An antibody Fv against a bacterial PTS EIIA type-4 domain-containing protein

Target sequence: MKYGIVIAHGPLGDAFLKAAKSIMGTDEGLFPLSVTDMSLQEIESRLTSIVNEPCDDVEGIIVMACLRGGSSWNVSAAVAKDRPHVRLVSGLNLAMLLTFLLKRDILSLDELVEEMKKEAAKGITSLQLAG

Starting Fv, VH and VL: VH: QVQLLQGGAGLLKPSETLSLTCAVYGGYVQLYYWSWIRQPPGKGLEWIGEIDDEGNTKYNPSLESRISISVDTSKNQVFLRVRFVTAADTAVYFCSGKPAGVTLEGFKVIWGQGTMVTVSS VL: DIVMTQSPLSLPVTPGEPASISCRSSQSRLESKAKMGLVWYLQKPGQAPHLLIALASKRASGVPGRFSGSGSGTDFTLKISRVEVEDVGVYYCMQSDDDSSTFGQGTKLEIK

Folding the sequences together gives this model.
């Protein structure tokens, strides 16, 4: 199974998991990580613990953040460095998360990251209504 | 809740141009990928082509030189044109739509009820 | 062009029995792309087709759990664990790639 880590401020990570469970019927293999009131060392320690957790069926881990850059992103990048089974993606929205859940058992780790980016962007549109 | 209403001419002579419409109700045509599929009497389904939400088209290679699919957002309609028809183009023609991108309702594809097109000999 | 070959073309079944329909692609593709592009439709008598399975194995909304899809590479299978009278119709697989889509010939499921 491919696992996902949702890094977000406040209750946003838990809200993403709740929405995913409501829509897809599952949040299995998803881990919320709130960075509110955490030091950079705490964030690094929690991420390292999750990515190093022994599991017989870990095919890969995708760390998902809403925003690119900043301290939590840099710490996540450092944790992902030199770990070929870990990927880091920004621009998390609900479409990205649902794509992860829907296609993680079909796509390779790299294919899944590209599909998640594609679907997240596809849903960003505006409408010019006729009439 | 999205519904498709098909229209267009049902009886044609050889060499004429087939023009079919698919009107979209309860949704917006630009939010979907649209396909046309045909079924000759007593036979299987044949994919004609597809237009994506950006207007890019893909056509069945055997029909490509004669096919045009387009969308009109102001009328909220999808169109199929088939040039130089023959008796071999006699079929029920379906329009079919699927949402562009992931949706809250999972996998959903909508179909029109079909338009019978007869090309006389 | 991909050719999709279904087997059997005719499938008489007693209600309550299982049924299995195979679909074979003429071209080998990357396994993930083959699964991503594989769809199963059912056309009941006198109706337009409707979606049963997408992504080779994912049931569409409202499709009963007795339907399942599987397969990889060039070989895909639709299974019905216990056929019901309402399952009568013609089953089609369809493979999509970047350039086109291709239907199989159809498998007519009938009640004995």
């Amino acid at each position: 199974m491919k696992y996902g880590i949702v890094i977000a401020h406040g209750p946003l990570g838990d809200a993403f998991l709740k929405a995913a469970k409501s829509i897809m019927g599952t949040d299995e293999g998803l881990f919320p990580l709130s960075v509110t009131d955490m030091s950079l060392q705490e964030i690094e320690s929690r991420l390292t613990s999750i990515v190093n957790e022994p599991c017989d069926d870990v095919e890969g881990i995708i760390v998902m953040a809403c925003l690119r850059g900043g301290s939590s992103w840099n710490v996540s990048a450092a944790v992902a460095k030199d770990r070929p089974h870990v990927r880091l993606v920004s621009g998390l929205n609900l479409a990205m998360l649902l794509t992860f859940l829907l296609k993680r058992d079909i796509l390779s780790l790299d294919e899944l990251v590209e599909e998640m980016k594609k679907e997240a962007a596809k849903g960003i549109t505006s409408l010019q209504l006729a009439g | 809740q999205v519904q498709l209403l098909q229209g267009g001419a049902g009886l044609l002579k050889p060499s004429e141009t087939l023009s079919l419409t698919c009107a979209v109700y309860g949704g917006y045509v630009q939010l979907y990928y649209w396909s046309w599929i045909r079924q000759p009497p007593g036979k299987g389904l044949e994919w004609i082509g597809e237009i994506d939400d950006e207007g890019n088209t893909k056509y069945n290679p055997s029909l490509e030189s004669r096919i045009s699919i387009s969308v009109d957002t102001s009328k909220n309609q999808v169109f199929l044109r088939v040039r130089f028809v023959t008796a071999a183009d006699t079929a029920v023609y379906f329009c079919s739509g699927k949402p562009a991108g992931v949706t809250l309702e999972g996998f959903k594809v909508i179909w029109g009820q079909g338009t019978m097109v007869t090309v006389s000999s | 062009d991909i050719v999709m070959t279904q087997s059997p073309l005719s499938l008489p079944v007693t209600p309550g029995e299982p049924a299995s329909i195979s679909c074979r692609s003429s071209q080998s593709r990357l396994e993930s792309k083959a699964k991503m592009g594989l769809v199963w439709y059912l056309q009941k008598p006198g109706q337009a087709p409707h979606l049963l399975i997408a992504l080779a194995s994912k049931r569409a909304s409202g499709v009963p759990g007795r339907f399942s899809g599987s397969g990889s590479g060039t070989d895909f299978t639709l299974k019905i664990s216990r056929v019901e009278v309402e399952d009568v119709g013609v089953y089609y697989c369809m493979q999509s790639d970047d350039d086109s889509s291709t239907f199989g010939q159809g498998t007519k499921l009938e009640i004995k």

The site combines helical and loop surfaces. VH CDR-H3 lies against the target's helical Ala95, Leu98, Leu102 and Glu119, while CDR-H1 covers Leu127 and joins CDR-H2 in holding Lys122. VL meets Lys103, Glu111 and the loop from Asp105 to Leu107. Numbering is sequential along each chain.

All structures and changes in binding described here are computed, not measured. Each variant is made from, and compared with, the incumbent, the best design so far.

1. The edit of VH glycine 101 to arginine, in CDR-H3, is predicted to diminish binding greatly. Gly101 only grazes the target's Glu119 and Lys122. The variant has no reliable modelled placement, so crowding by the long side chain is only a guess.

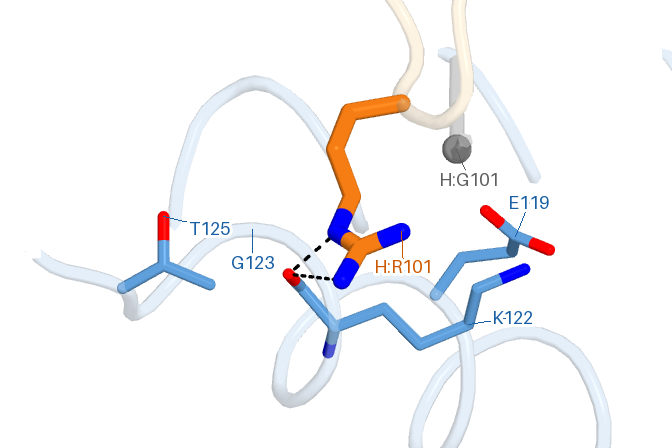
VH glycine 101 to arginine near target Glu119 and Lys122, with the old side chain gray, the new one orange and target residues blue. Dashes in these pictures mark polar contacts in a single prediction; the text goes by what most predictions agree on, which may be fewer bonds.

2. Changing VH tyrosine 28 to phenylalanine, in CDR-H1, leaves predicted binding about level. Either ring rests on the target's Leu127 and Leu129, suggesting that the hydroxyl adds little. The incumbent keeps tyrosine.

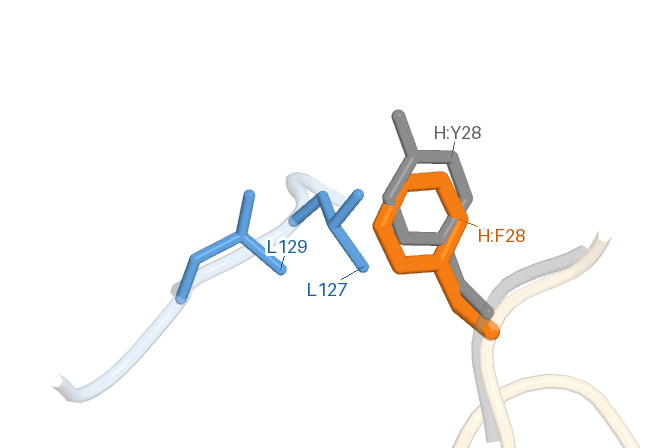
VH tyrosine 28 to phenylalanine, with target Leu127 and Leu129.

3. VH glycine 101 to leucine is predicted to diminish binding. Leucine only brushes the target's Glu119. The VH Ala100 backbone gains a hydrogen bond to target Lys122, but VH Asp53 loses its salt bridge there, and VH Tyr28 and Leu31 leave target Leu127. As with arginine, added bulk may displace the surrounding loops.

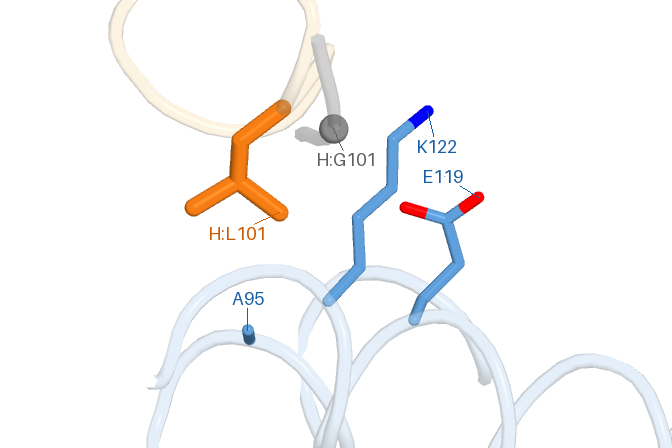
VH glycine 101 to leucine, with target Ala95, Glu119 and Lys122.

4. With VH aspartate 53 to isoleucine, in CDR-H2, binding is predicted to diminish sharply. Aspartate pairs with the target's Lys122, whose charge a hydrocarbon cannot balance. That loss is a plausible cause, though the variant yields no dependable structure to inspect.

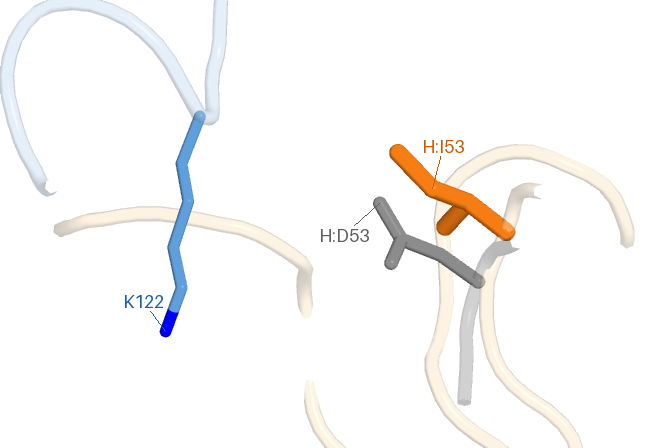
VH aspartate 53 to isoleucine, with target Lys122.

5. VH tyrosine 28 to asparagine makes little difference to predicted binding. Ring packing gives way to a faint touch on the target's Leu127 and Gln128, and VH Gln30 and Leu31 also leave Leu127. New contacts, VH Ala100 with target Lys122 and VL Lys58 with target Leu102, may compensate. The ring appears dispensable, but the incumbent stands.

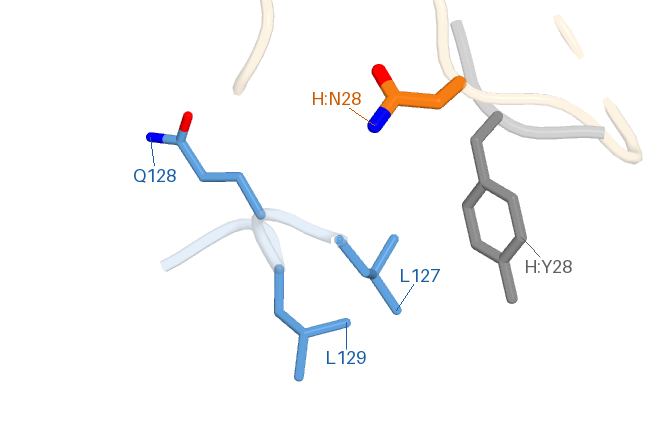
VH tyrosine 28 to asparagine, with target Leu127, Gln128 and Leu129.

6. The edit of VL lysine 58 to arginine, in CDR-L2, is predicted to diminish binding. Lysine forms a salt bridge with the target's Asp105, whereas arginine lies against Leu102 instead. The charge is conserved, but the longer, flatter group apparently cannot present it in the same place.

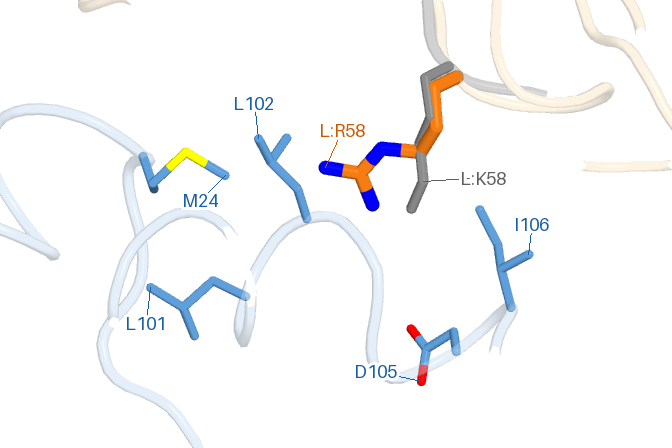
VL lysine 58 to arginine, with target Leu102, Asp105 and Ile106.

7. VH valine 102 to isoleucine, in CDR-H3, is predicted to boost binding. Both residues contact the target's Ala95 and Leu98 and make a backbone hydrogen bond to Glu119. The partners are unchanged, so the extra carbon presumably fills this nonpolar patch more closely. This variant becomes the incumbent.

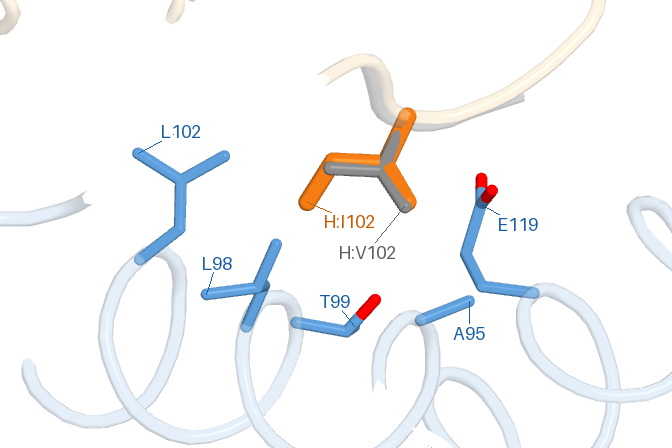
VH valine 102 to isoleucine, with target Ala95, Leu98 and Glu119.

8. After VH isoleucine 102 to serine, binding is predicted to diminish. The small polar residue abandons the target's Ala95 and Leu98 and only skims Glu119. VH Thr103 moves onto Leu98, evidently without making up the loss, while VH Asp53 parts from target Lys122 and VH Gln30 from target Leu127.

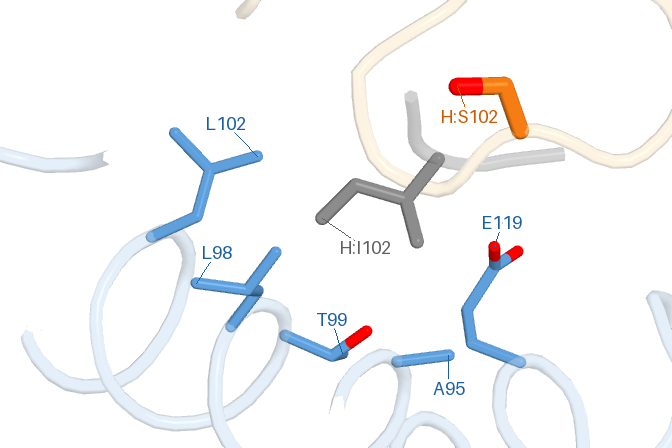
VH isoleucine 102 to serine, with target Ala95, Leu98 and Glu119.

9. VL lysine 58 to arginine, now alongside VH Ile102, is predicted to diminish binding. Here lysine touches the target's Leu102 and Ile106 as well as pairing with Asp105. Arginine retains only Leu102, which again points to the salt bridge.

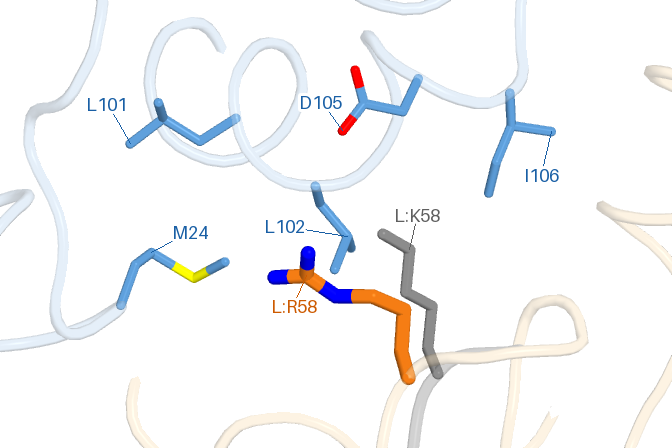
VL lysine 58 to arginine, with target Leu102, Asp105 and Ile106.

10. Changing VL serine 32 to leucine, in CDR-L1, is predicted to diminish binding severely. Serine sits against the target's Leu107 and hydrogen-bonds to Glu111. A leucine side chain cannot supply that bond, although the modelled complex is too uncertain to show what happens instead.

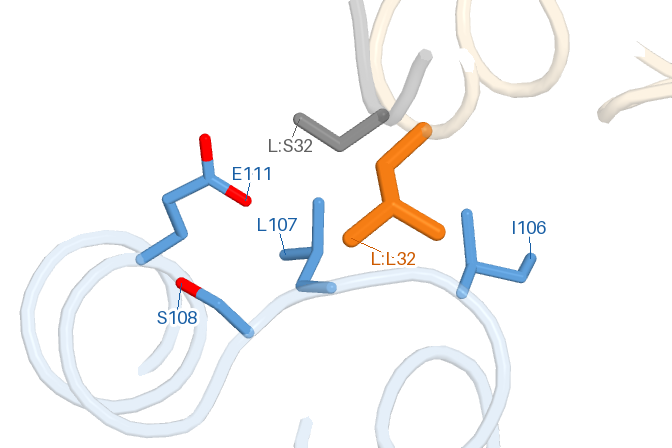
VL serine 32 to leucine, with target Leu107 and Glu111.

11. VH isoleucine 102 to leucine is predicted to diminish binding. Leucine still meets the target's Ala95 and Leu98, but the backbone hydrogen bond to Glu119 disappears. The two residues are isomers, so the position of the branch probably alters how the loop seats.

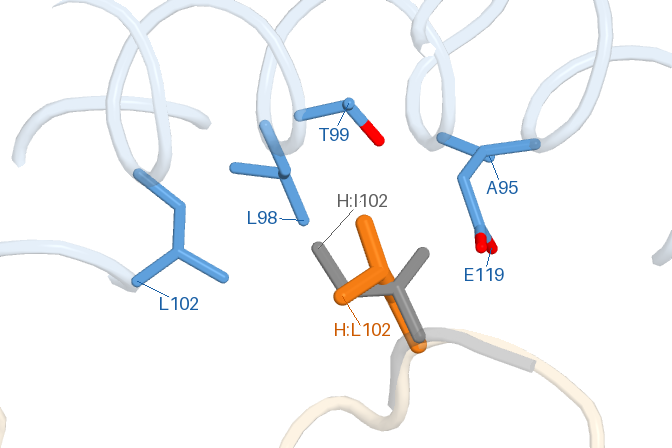
VH isoleucine 102 to leucine, with target Ala95, Leu98 and Glu119.

12. For VL leucine 55 to valine, in CDR-L2, the prediction is diminished binding. Leucine spans the target's Leu102, Lys103 and Ile106, while valine reaches only Ile106 and seems too short. VH Ile102 picks up target Leu102, but VH Tyr28 and Gln30 lose target Leu129 and Leu127, respectively.

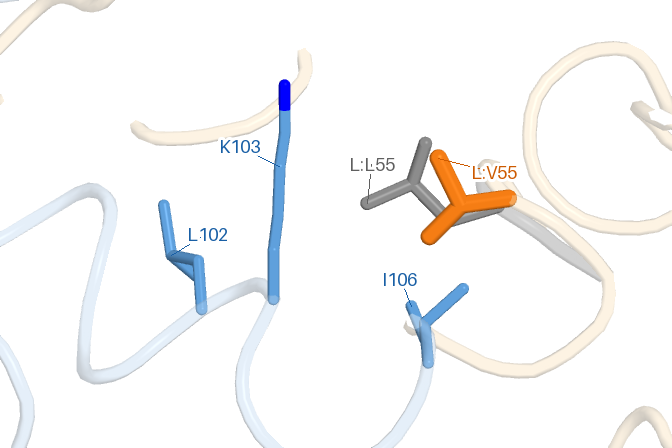
VL leucine 55 to valine, with target Leu102, Lys103 and Ile106.

13. VH isoleucine 102 to tryptophan is predicted to boost binding. The indole keeps the target's Ala95 and Leu98, extends to Met24, Thr99 and Leu102, and hydrogen-bonds to Thr99. VL Lys58 also gains a hydrogen bond to the target's Leu102 backbone. A broad nonpolar face with a polar NH appears to suit this patch, outweighing the lost backbone bond to Glu119 and the lost contact of VH Leu104 with target Ile23. This variant becomes the incumbent.

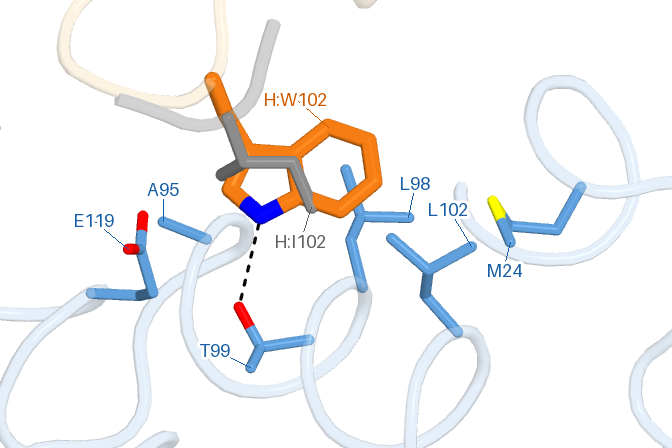
VH isoleucine 102 to tryptophan, with target Met24, Ala95, Leu98, Thr99 and Leu102.

14. With VH tryptophan 102 to histidine, binding is predicted to diminish. The smaller ring still hydrogen-bonds to the target's Thr99, adds a bond to the Ala95 backbone and touches Ala95, Leu98 and Glu119, but misses Met24 and Leu102. VH Thr103 takes up target Leu102 and Lys103, while the VH Asp53 salt bridge and the CDR-H1 contacts with target Leu127 go. Extra hydrogen bonds seem a poor substitute for nonpolar coverage.

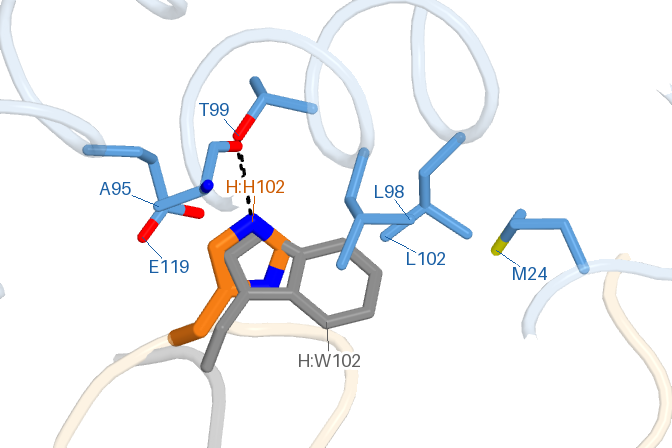
VH tryptophan 102 to histidine, with target Met24, Ala95, Thr99 and Leu102.

15. VL serine 32 to leucine, now alongside VH Trp102, is predicted to diminish binding greatly. Leucine spreads over the target's Ile106, Leu107 and Ser108 but forfeits the hydrogen bond to Glu111. VH Tyr33 also loses its bond to target Lys122, and VH Gln30 leaves target Leu127, suggesting that the disturbance crosses the interface.

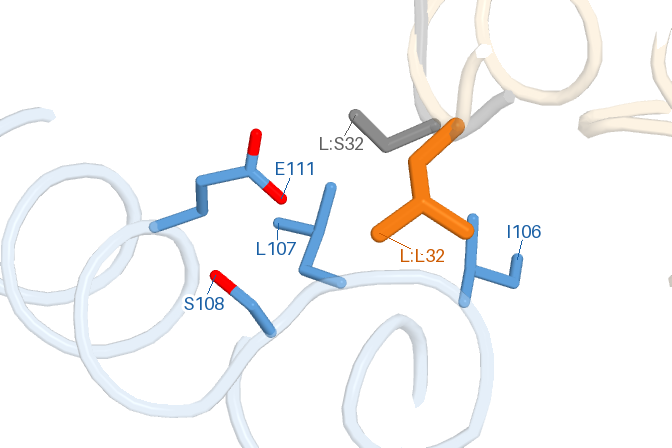
VL serine 32 to leucine, with target Ile106, Leu107, Ser108 and Glu111.

16. The edit of VL serine 32 to methionine is predicted to diminish binding. Like leucine, it trades the bond to the target's Glu111 for packing along Ile106 to Ser108, and VH Gln30 leaves target Leu127. The penalty is milder, perhaps because the flexible, unbranched chain lets VH Tyr33 keep its bond to target Lys122.

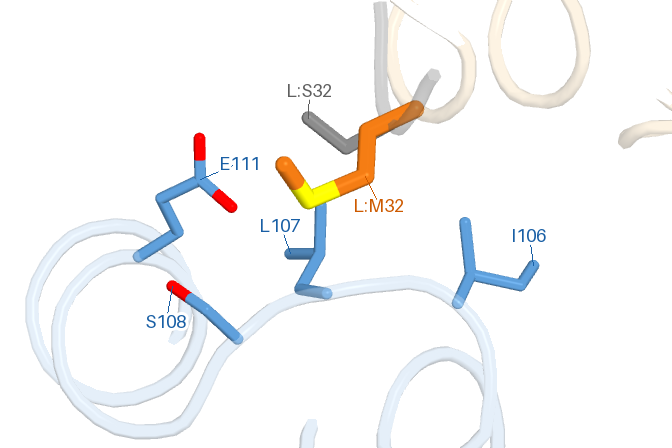
VL serine 32 to methionine, with target Ile106, Leu107, Ser108 and Glu111.

17. VH tryptophan 102 to threonine is predicted to diminish binding steeply. Threonine gives up the indole's contacts and scarcely reaches the target's Glu119. VH Thr103 steps in at target Ala95, Leu98 and Thr99, but the VH Asp53 salt bridge breaks, VH Tyr28 leaves target Leu127 and VL Met36 leaves target Lys103. As with serine, a small polar residue seems unable to anchor the loop.

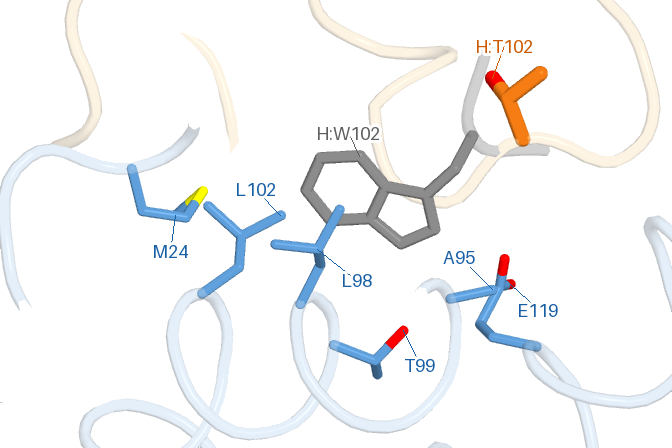
VH tryptophan 102 to threonine, with target Met24, Ala95, Leu98, Thr99 and Glu119.

The best design overall is variant 13, which differs from the start only by VH valine 102 to tryptophan. It is predicted to bind far better than the starting Fv, and its modelled interface is moderately confident.

Final Fv: VH: QVQLLQGGAGLLKPSETLSLTCAVYGGYVQLYYWSWIRQPPGKGLEWIGEIDDEGNTKYNPSLESRISISVDTSKNQVFLRVRFVTAADTAVYFCSGKPAGWTLEGFKVIWGQGTMVTVSS VL: DIVMTQSPLSLPVTPGEPASISCRSSQSRLESKAKMGLVWYLQKPGQAPHLLIALASKRASGVPGRFSGSGSGTDFTLKISRVEVEDVGVYYCMQSDDDSSTFGQGTKLEIK

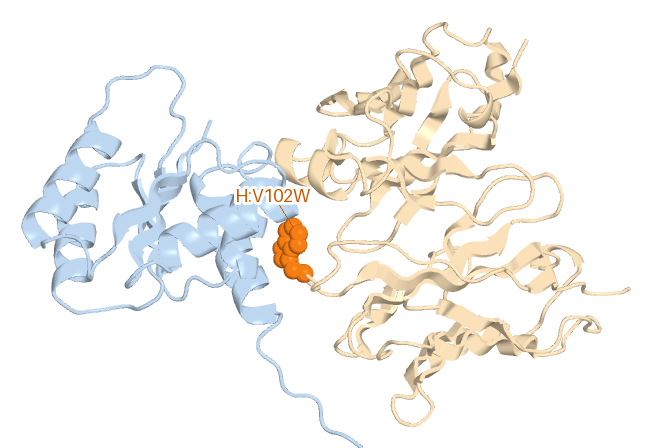
The whole final complex, with the target pale blue, the Fv pale orange and the changed side chain, VH Trp102, as orange spheres.

Against this target, the predictions favor tryptophan at VH 102, covering the helical patch of Met24, Ala95, Leu98 and Leu102 and bonding to Thr99. Isoleucine is a lesser option, while serine, threonine, histidine and leucine each fall short of the residue they replace. Around this anchor they favor specific polar partners: VH Asp53 for target Lys122, VL Lys58 for target Asp105 and the small VL Ser32 for target Glu111. VL 55 appears to need leucine's reach, whereas VH 28 tolerates both aromatic and polar residues. The edits to avoid, on these predictions, are bulk in place of VH Gly101, nonpolar residues at VH 53 or VL 32, and arginine at VL 58.